Student: The target is a BrnT family toxin, with this sequence: MKIAGFDWDEGNWPKCGKHGVSRDEIEQVLLGTPAVMPDSTQDEPRMRAIGKTDVGRYAFLVFMLRKKDEKTWLRPISARYMHQKEVSHYENQI

The starting nanobody is: DVQLVESGGGLVQPGGSLRLSCVASGFSLSRYSVGWVRQAPGKGLEWVSEITFLGVDLYADSVKGRFAISRDNAKNTLYLQMNRLKPEDTAVYYCARGELEYGDIEYAGQGTQVTVSS

Predicted structure:
């Protein structure tokens, strides 16, 4: 799947960054190699992602795929850094 | 058709215990962050506890050591065991799905009243 970019507007920013993860960090995680878990409970599912910022800090993100002009865009919904207990648990499951 | 239904609230003396239950439908508890928030009279929502989608149990400092969150995946039911209850634990308790510590509530139930009378 080719991703054309990020879909940011008043509906998701600055709301998506309210817990201290910057817009740049959100994009770093999603452009990297995040672990992505699709949600099958809804018609337009929110996807969950775990990944690292450029400086190696783990974040948990929620995002959607949005189709515009025959292209797919990433629409971030929320973001937070992961708790140390979560990081330890995740790394032990790999 | 996501639904969360709480039960198990009531009146209890200080030092007593209650177990709250929350039956989920429309999704599997094991695949989402789920937990409990509460609202004391005249106050805003306070995060209490959650199990993250990675299966990690988290607690607010005010309840740590007294409350225990758990789930039964076969019954798709979330529990909150509340021990050594204090008058300040008096609140409506809501079962919810989301990143609750961060105030991101996707779905919540109707709430169940817990009253701890001195």
């Amino acid at each position: 799947m080719k991703i054309a970019g990020f879909d940011w507007d008043e509906g998701n920013w600055p709301k998506c960054g309210k817990h201290g993860v910057s817009r740049d960090e959100i994009e770093q995680v999603l452009l990297g190699t995040p672990a992505v878990m699709p949600d099958s409970t809804q018609d337009e599912p929110r996807m969950r992602a775990i990944g690292k910022t450029d400086v190696g800090r783990y974040a948990f993100l929620v995002f959607m795929l949005r189709k515009k002009d025959e292209k797919t865009w990433l629409r971030p919904i929320s973001a937070r850094y992961m708790h140390q207990k979560e990081v330890s648990h995740y790394e032990n499951q790999i | 058709d996501v639904q969360l239904v709480e039960s198990g609230g009531g009146l209890v003396q200080p030092g007593g215990s209650l177990r709250l239950s929350c039956v989920a439908s429309g999704f599997s508890l094991s695949r989402y962050s789920v937990g409990w928030v509460r609202q004391a009279p005249g106050k805003g929502l306070e995060w209490v506890s959650e199990i993250t989608f990675l299966g990690v149990d988290l607690y607010a400092d005010s309840v740590k050591g007294r409350f225990a969150i758990s789930r039964d995946n076969a019954k798709n039911t979330l529990y909150l065991q509340m021990n050594r209850l204090k008058p300040e634990d008096t609140a409506v308790y809501y079962c919810a799905r989301g990143e609750l510590e961060y105030g991101d509530i996707e779905y919540a139930g109707q709430g169940t009243q817990v009253t701890v009378s001195s």

Every structure and outcome here is predicted, and none is measured.

Does Phe53Glu + Leu54Lys, numbering sequentially along the binder, give stronger binding than the start?

Tutor: No, predicted binding weakens. Binder Phe53 originally rests against target Met37, Ile50 and Phe60, and binder Leu54 against target Ile50, Glu86 and Tyr90. With both replaced, the binder cannot be placed reliably, probably because charges suit this largely greasy surface poorly. The start remains the current lead.

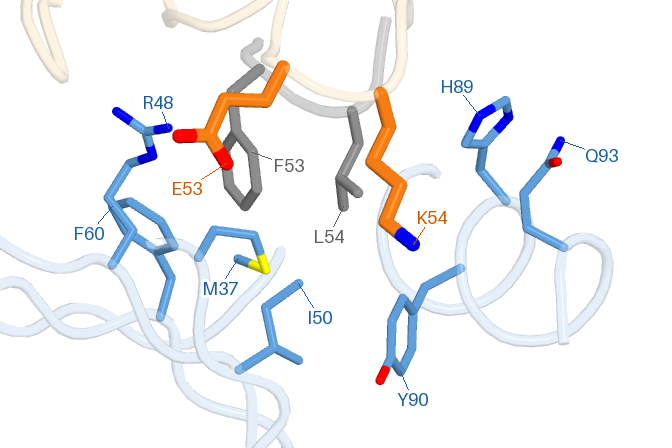
Phe53Glu + Leu54Lys is overlaid on the earlier pose, with old side chains gray, new ones orange, and target residues including Met37, Ile50 and Tyr90 blue. The close-ups each come from a single predicted structure, whose polar contacts are dashed; the description keeps to bonds found in a majority of the models.

Student: Does Arg31Asn + Glu101Ser make it a weaker binder?

Tutor: No, predicted binding is essentially unchanged, so neither is kept. Binder residue 31 hydrogen-bonds to target Arg48 through its backbone, which asparagine preserves. Serine takes over glutamate's hydrogen bond to target His83.

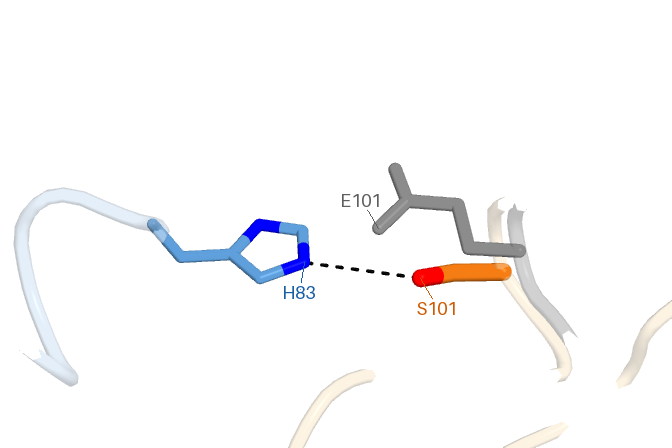
Glu101Ser is shown beside target His83.

Student: With Arg31Gln + Asp104Ala, would the binder hold on more firmly?

Tutor: No, about as firmly in the prediction, and the current lead stays. The backbone bond to target Arg48 survives again. Alanine gives up a salt bridge to target Lys18, suggesting that this pairing is dispensable.

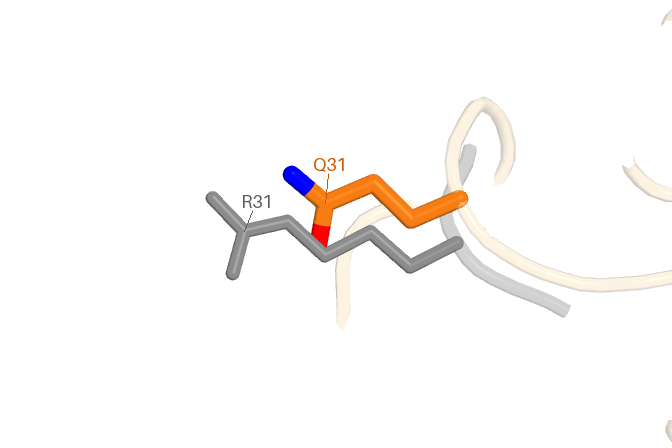
Arg31Gln is shown, with no target residue close enough to draw.

Student: Does binding get worse or better with Leu54Val?

Tutor: Better, by the prediction, and this becomes the current lead. Valine leaves target Ile50 and settles against His89, keeping the contacts with Glu86 and Tyr90 and the backbone bond to His89. The shorter side chain may fit this target helix more comfortably. Binder Phe53 also gains contact with target Arg48.

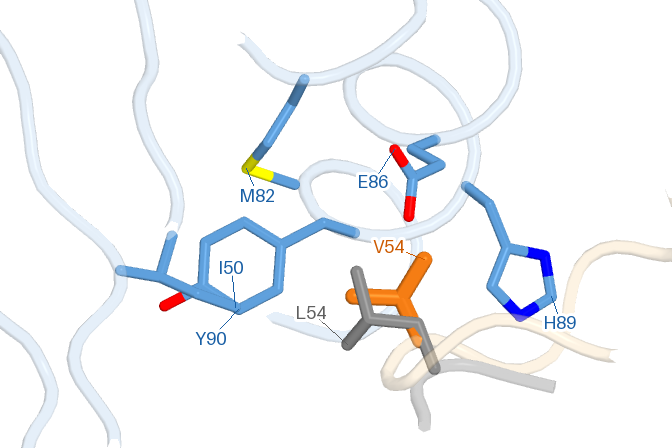
Leu54Val is shown among target Ile50, Glu86, His89 and Tyr90.

Student: If Phe53Met were made, would binding suffer?

Tutor: No, it is expected to hold steady. Methionine touches the same target residues, Met37, Arg48, Ile50 and Phe60, so an aromatic ring seems unnecessary here. The current lead keeps phenylalanine.

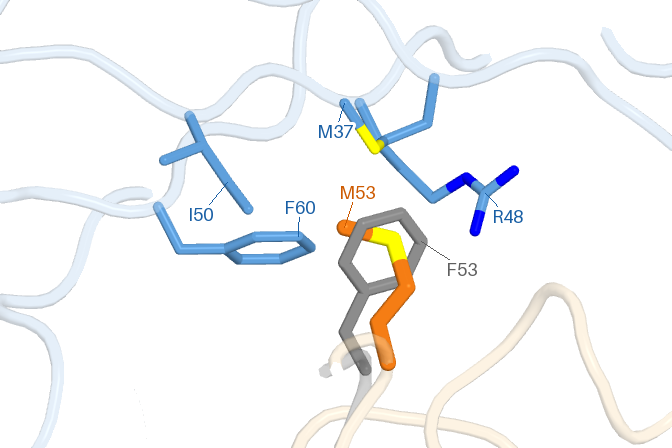
Phe53Met is shown with target Met37, Arg48, Ile50 and Phe60.

Student: How would you tag Leu29Ile + Val54Leu: better, worse or tie?

Tutor: Worse, as computed, so both are dropped. Binder residue 29 has no lasting target contact in either form. Leucine regains target Ile50 but no longer lies against His89 or Tyr90, and binder Phe53 loses target Arg48.

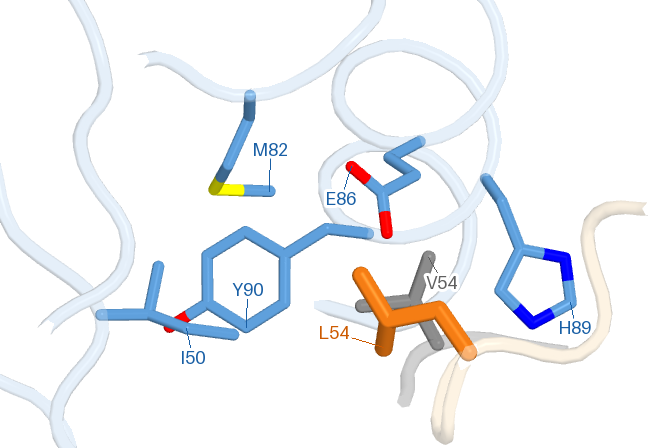
Val54Leu is shown near target Ile50, His89 and Tyr90.

Student: Does Val54Leu + Glu106Asp bind more strongly than the current lead?

Tutor: No, modelled binding weakens, and the design is set aside. Aspartate removes a close approach between binder residue 106 and the similarly charged target Asp39. Any benefit is apparently outweighed by leucine, which touches target Ile50 but loses both packing and the backbone bond with His89.

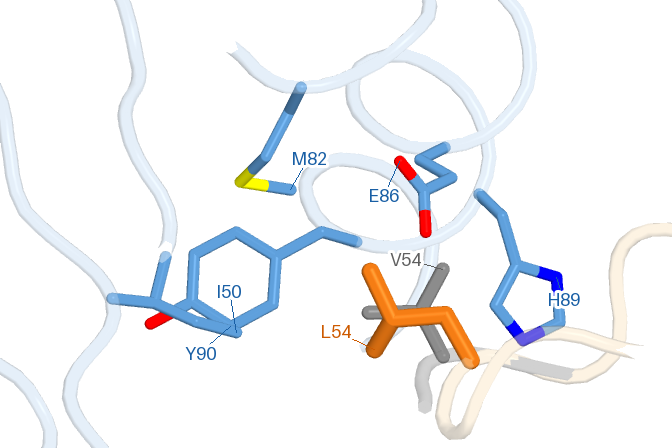
Val54Leu appears with target Ile50, Glu86 and His89.

Student: Does Val54Leu + Asp57Gln make a weaker binder?

Tutor: Yes, it is predicted to be weaker. Binder residue 57 keeps its backbone bond to target Lys85, while leucine trades packing against target His89 for Ile50. Binder Phe53 again loses target Arg48. Leucine is the likely cause, and valine stays.

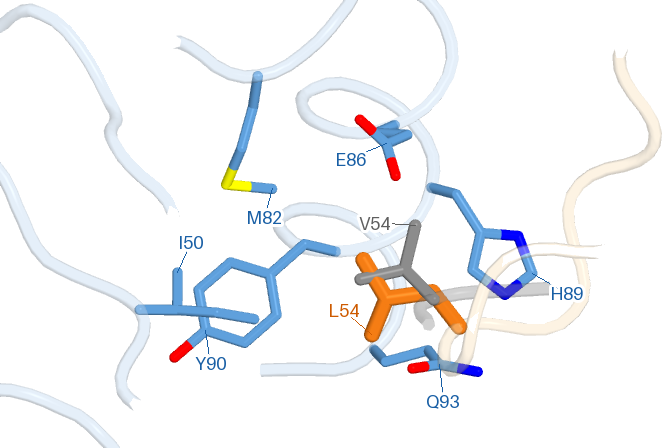
Val54Leu is drawn beside target Ile50, His89, Tyr90 and Gln93.

Student: Would Thr52Asp + Val54Leu grip the target more firmly?

Tutor: No, less firmly in the model, so neither is kept. Binder Thr52 hydrogen-bonds to target Glu86, whereas aspartate confronts it with another negative charge. Binder Tyr32 also loses target Asp39 and Arg48. Repulsion is plausible, but leucine, back against target Ile50, could explain the decline too.

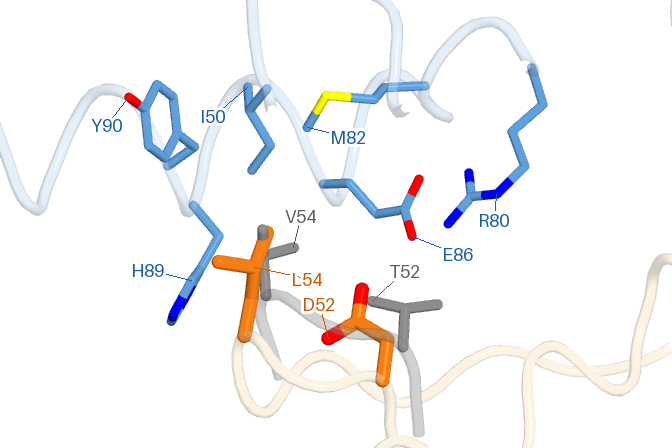
Thr52Asp + Val54Leu is shown with target Ile50, Arg80, Glu86 and His89.

Student: Is binding worse or better with Thr52Ser + Tyr107Arg?

Tutor: Most likely neither, the prediction says, and the current lead stands. Serine retains a hydroxyl and the bond to target Glu86. Binder Tyr107 only grazes target Thr41, and arginine finds no lasting partner.

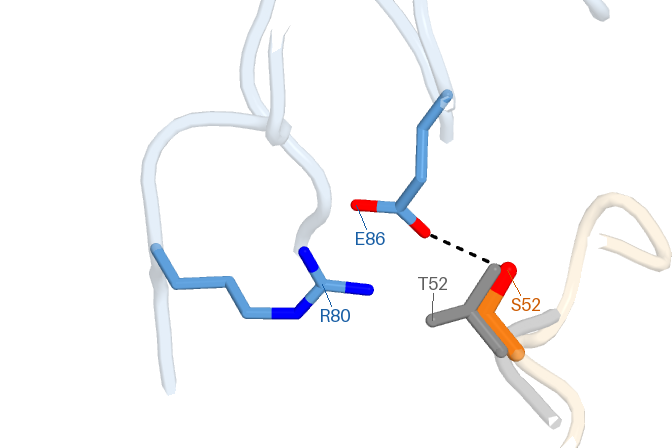
Thr52Ser is shown beside target Arg80 and Glu86.

Student: Would binding suffer with Leu58Phe + Tyr102Phe?

Tutor: No, predicted binding improves, and both enter the current lead. Binder Leu58 touches only target His83, while the broader ring also reaches Lys85 and Glu86. Binder residue 102 keeps its contacts with target His19 and Arg80 without the hydroxyl. The added packing may help, though neither replacement is tested alone.

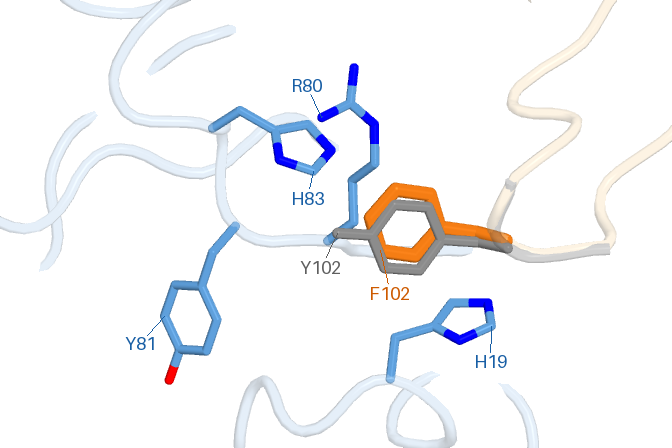
Tyr102Phe is shown with target His19, Arg80, Tyr81 and His83.

Student: Better, worse or tie for Val54Leu + Glu101Tyr?

Tutor: Worse, by a large predicted margin, so both are discarded. Leucine again swaps packing against target His89 for Ile50. Tyrosine loses glutamate's hydrogen bond to target His83 and gains no stable contact, which may compound the damage.

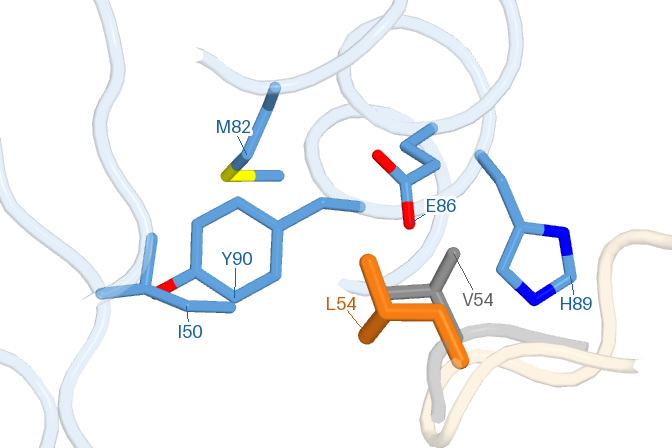
Val54Leu appears among target Ile50, Met82, His89 and Tyr90.

Student: Does Arg31Glu + Phe53Ile bring stronger binding?

Tutor: Yes, stronger binding is predicted, making this the current lead. Glutamate adds packing against target Asp39 and Ser40 and hydrogen-bonds to Ser40's side chain and backbone, despite Asp39's nearby negative charge. Isoleucine keeps target Met37 and Phe60 but loses Ile50. The new loop bonds could explain the gain, but the two effects cannot be separated.

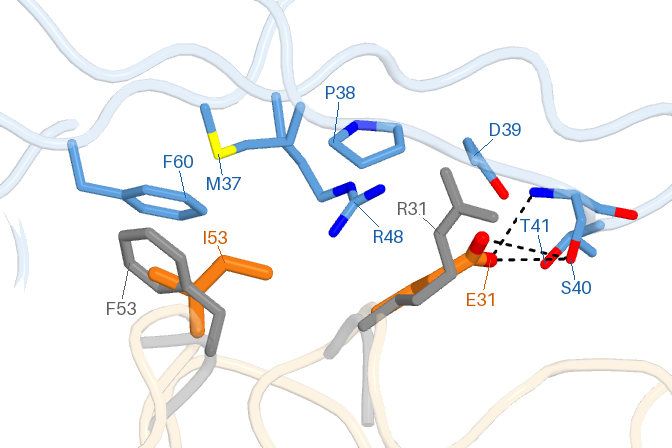
Arg31Glu + Phe53Ile is shown with target Met37, Asp39, Ser40 and Phe60.

Student: Does Glu31Ser + Phe102Gly weaken the binder?

Tutor: Yes, in the prediction, so the current lead stays. Serine keeps only the backbone bond to target Arg48. Binder Phe102 lies against target His19 and Arg80, whereas glycine merely brushes target Lys18 and His19. Either loss could matter.

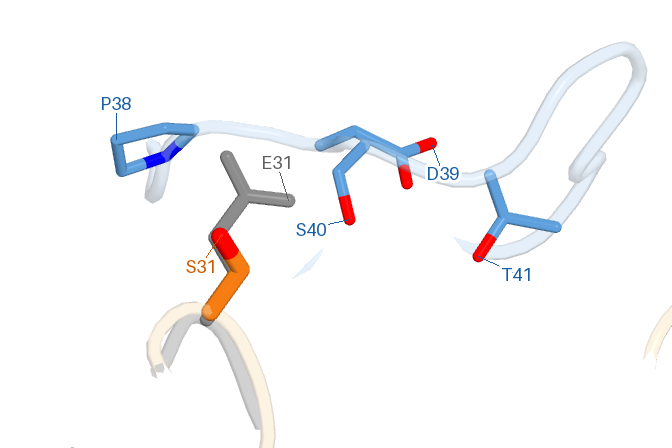
Glu31Ser is shown beside target Pro38, Asp39, Ser40 and Thr41.

Student: With Tyr32Asn + Glu99Tyr, would it hold on more firmly?

Tutor: No, far less firmly as modelled, and neither is kept. Asparagine bonds to target Arg48 but forfeits tyrosine's bonds to Asp39 and Thr41. Binder Tyr99 touches target His19 and Arg80, but loses glutamate's contact with Phe60 and salt bridge to Arg80. Losing that charge pair may be costly.

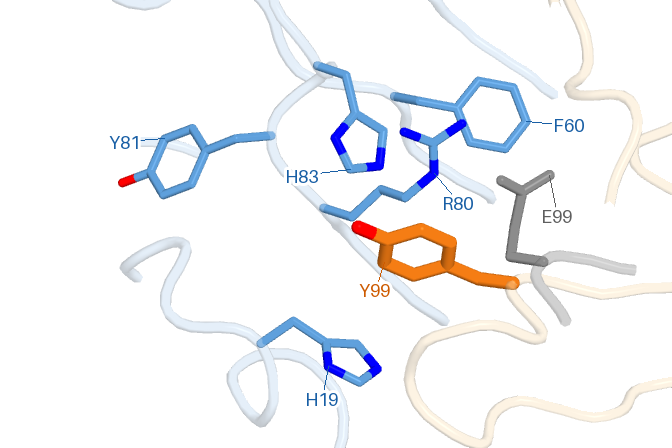
Glu99Tyr is shown with target His19, Phe60 and Arg80.

Student: Does Ser33Ala make binding worse or better?

Tutor: Most likely neither, by the prediction. Neither side chain engages the target steadily, and the current lead retains serine.

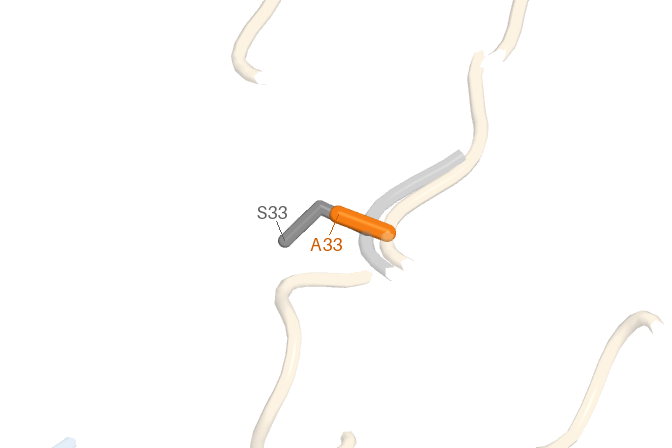
Ser33Ala is shown, with no target residue near enough to draw.

Student: If Val54Ile + Phe58Leu were made, would binding suffer?

Tutor: Yes, it is expected to, so both are dropped. Isoleucine stops packing against target His89, and leucine loses target Lys85 and Glu86. That His89 packing also vanishes in designs that tie, so the missing ring or isoleucine's extra bulk may matter more.

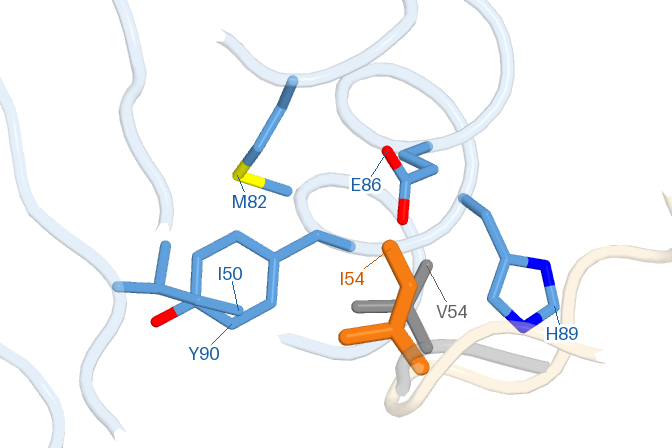
Val54Ile is shown among target Glu86, His89 and Tyr90.

Student: Which tag fits Ser28Thr + Tyr32Gln: better, worse or tie?

Tutor: Better, as computed, and both join the current lead. Binder Ser28 only skims target Ser40, while threonine hydrogen-bonds to it. Glutamine keeps the bond to target Asp39 and exchanges one to Thr41 for one to Arg48. Binder Glu106 gains a salt bridge to that arginine, while binder Glu31 loses its backbone bond to it. Either replacement could be responsible.

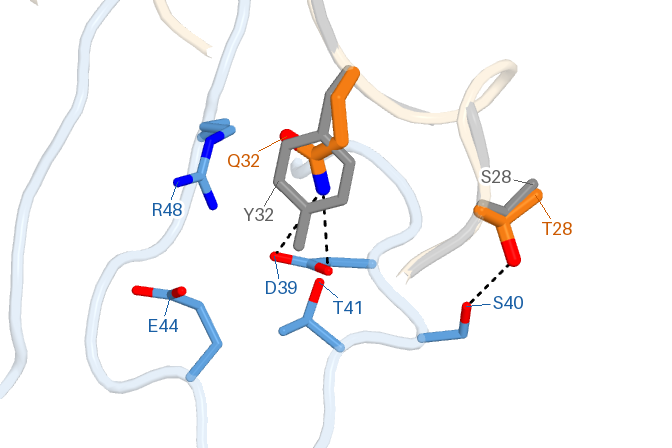
Ser28Thr + Tyr32Gln is shown with target Asp39, Ser40, Thr41 and Arg48.

Student: Which design is best overall?

Tutor: The one carrying Ser28Thr + Arg31Glu + Tyr32Gln + Phe53Ile + Leu54Val + Leu58Phe + Tyr102Phe. It has a confidently modelled interface and is predicted to bind far better than the start.

Its sequence is: DVQLVESGGGLVQPGGSLRLSCVASGFTLSEQSVGWVRQAPGKGLEWVSEITIVGVDFYADSVKGRFAISRDNAKNTLYLQMNRLKPEDTAVYYCARGELEFGDIEYAGQGTQVTVSS

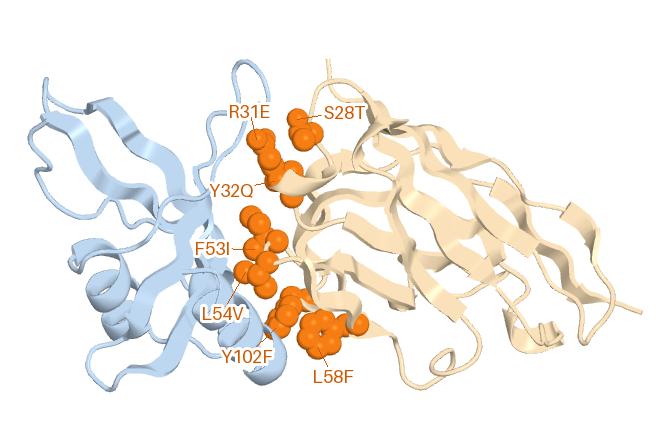
The final complex shows the target in pale blue and the binder in pale orange, with replaced side chains as orange spheres.

Student: So what does this target want from a binder?

Tutor: The predictions favor a nonpolar center. Binder position 53 accepts phenylalanine, methionine or isoleucine against target Met37 and Phe60. Position 54 prefers valine to leucine against the target helix, the only gain traced to a single replacement. Aromatic rings appear to suit position 58, against target His83, Lys85 and Glu86, and position 102, against target His19 and Arg80.

Around that center, they favor matched polar partners: binder Thr28 and Glu31 for target Ser40, binder Gln32 for target Asp39 and Arg48, a small hydroxyl-bearing residue at 52 for target Glu86, glutamate at 99 for target Arg80, and glutamate or serine at 101 for target His83.

They disfavor charges at 53 and 54, aspartate at 52, tyrosine at 99 or 101, and glycine at 102, although each of those warnings comes from paired replacements.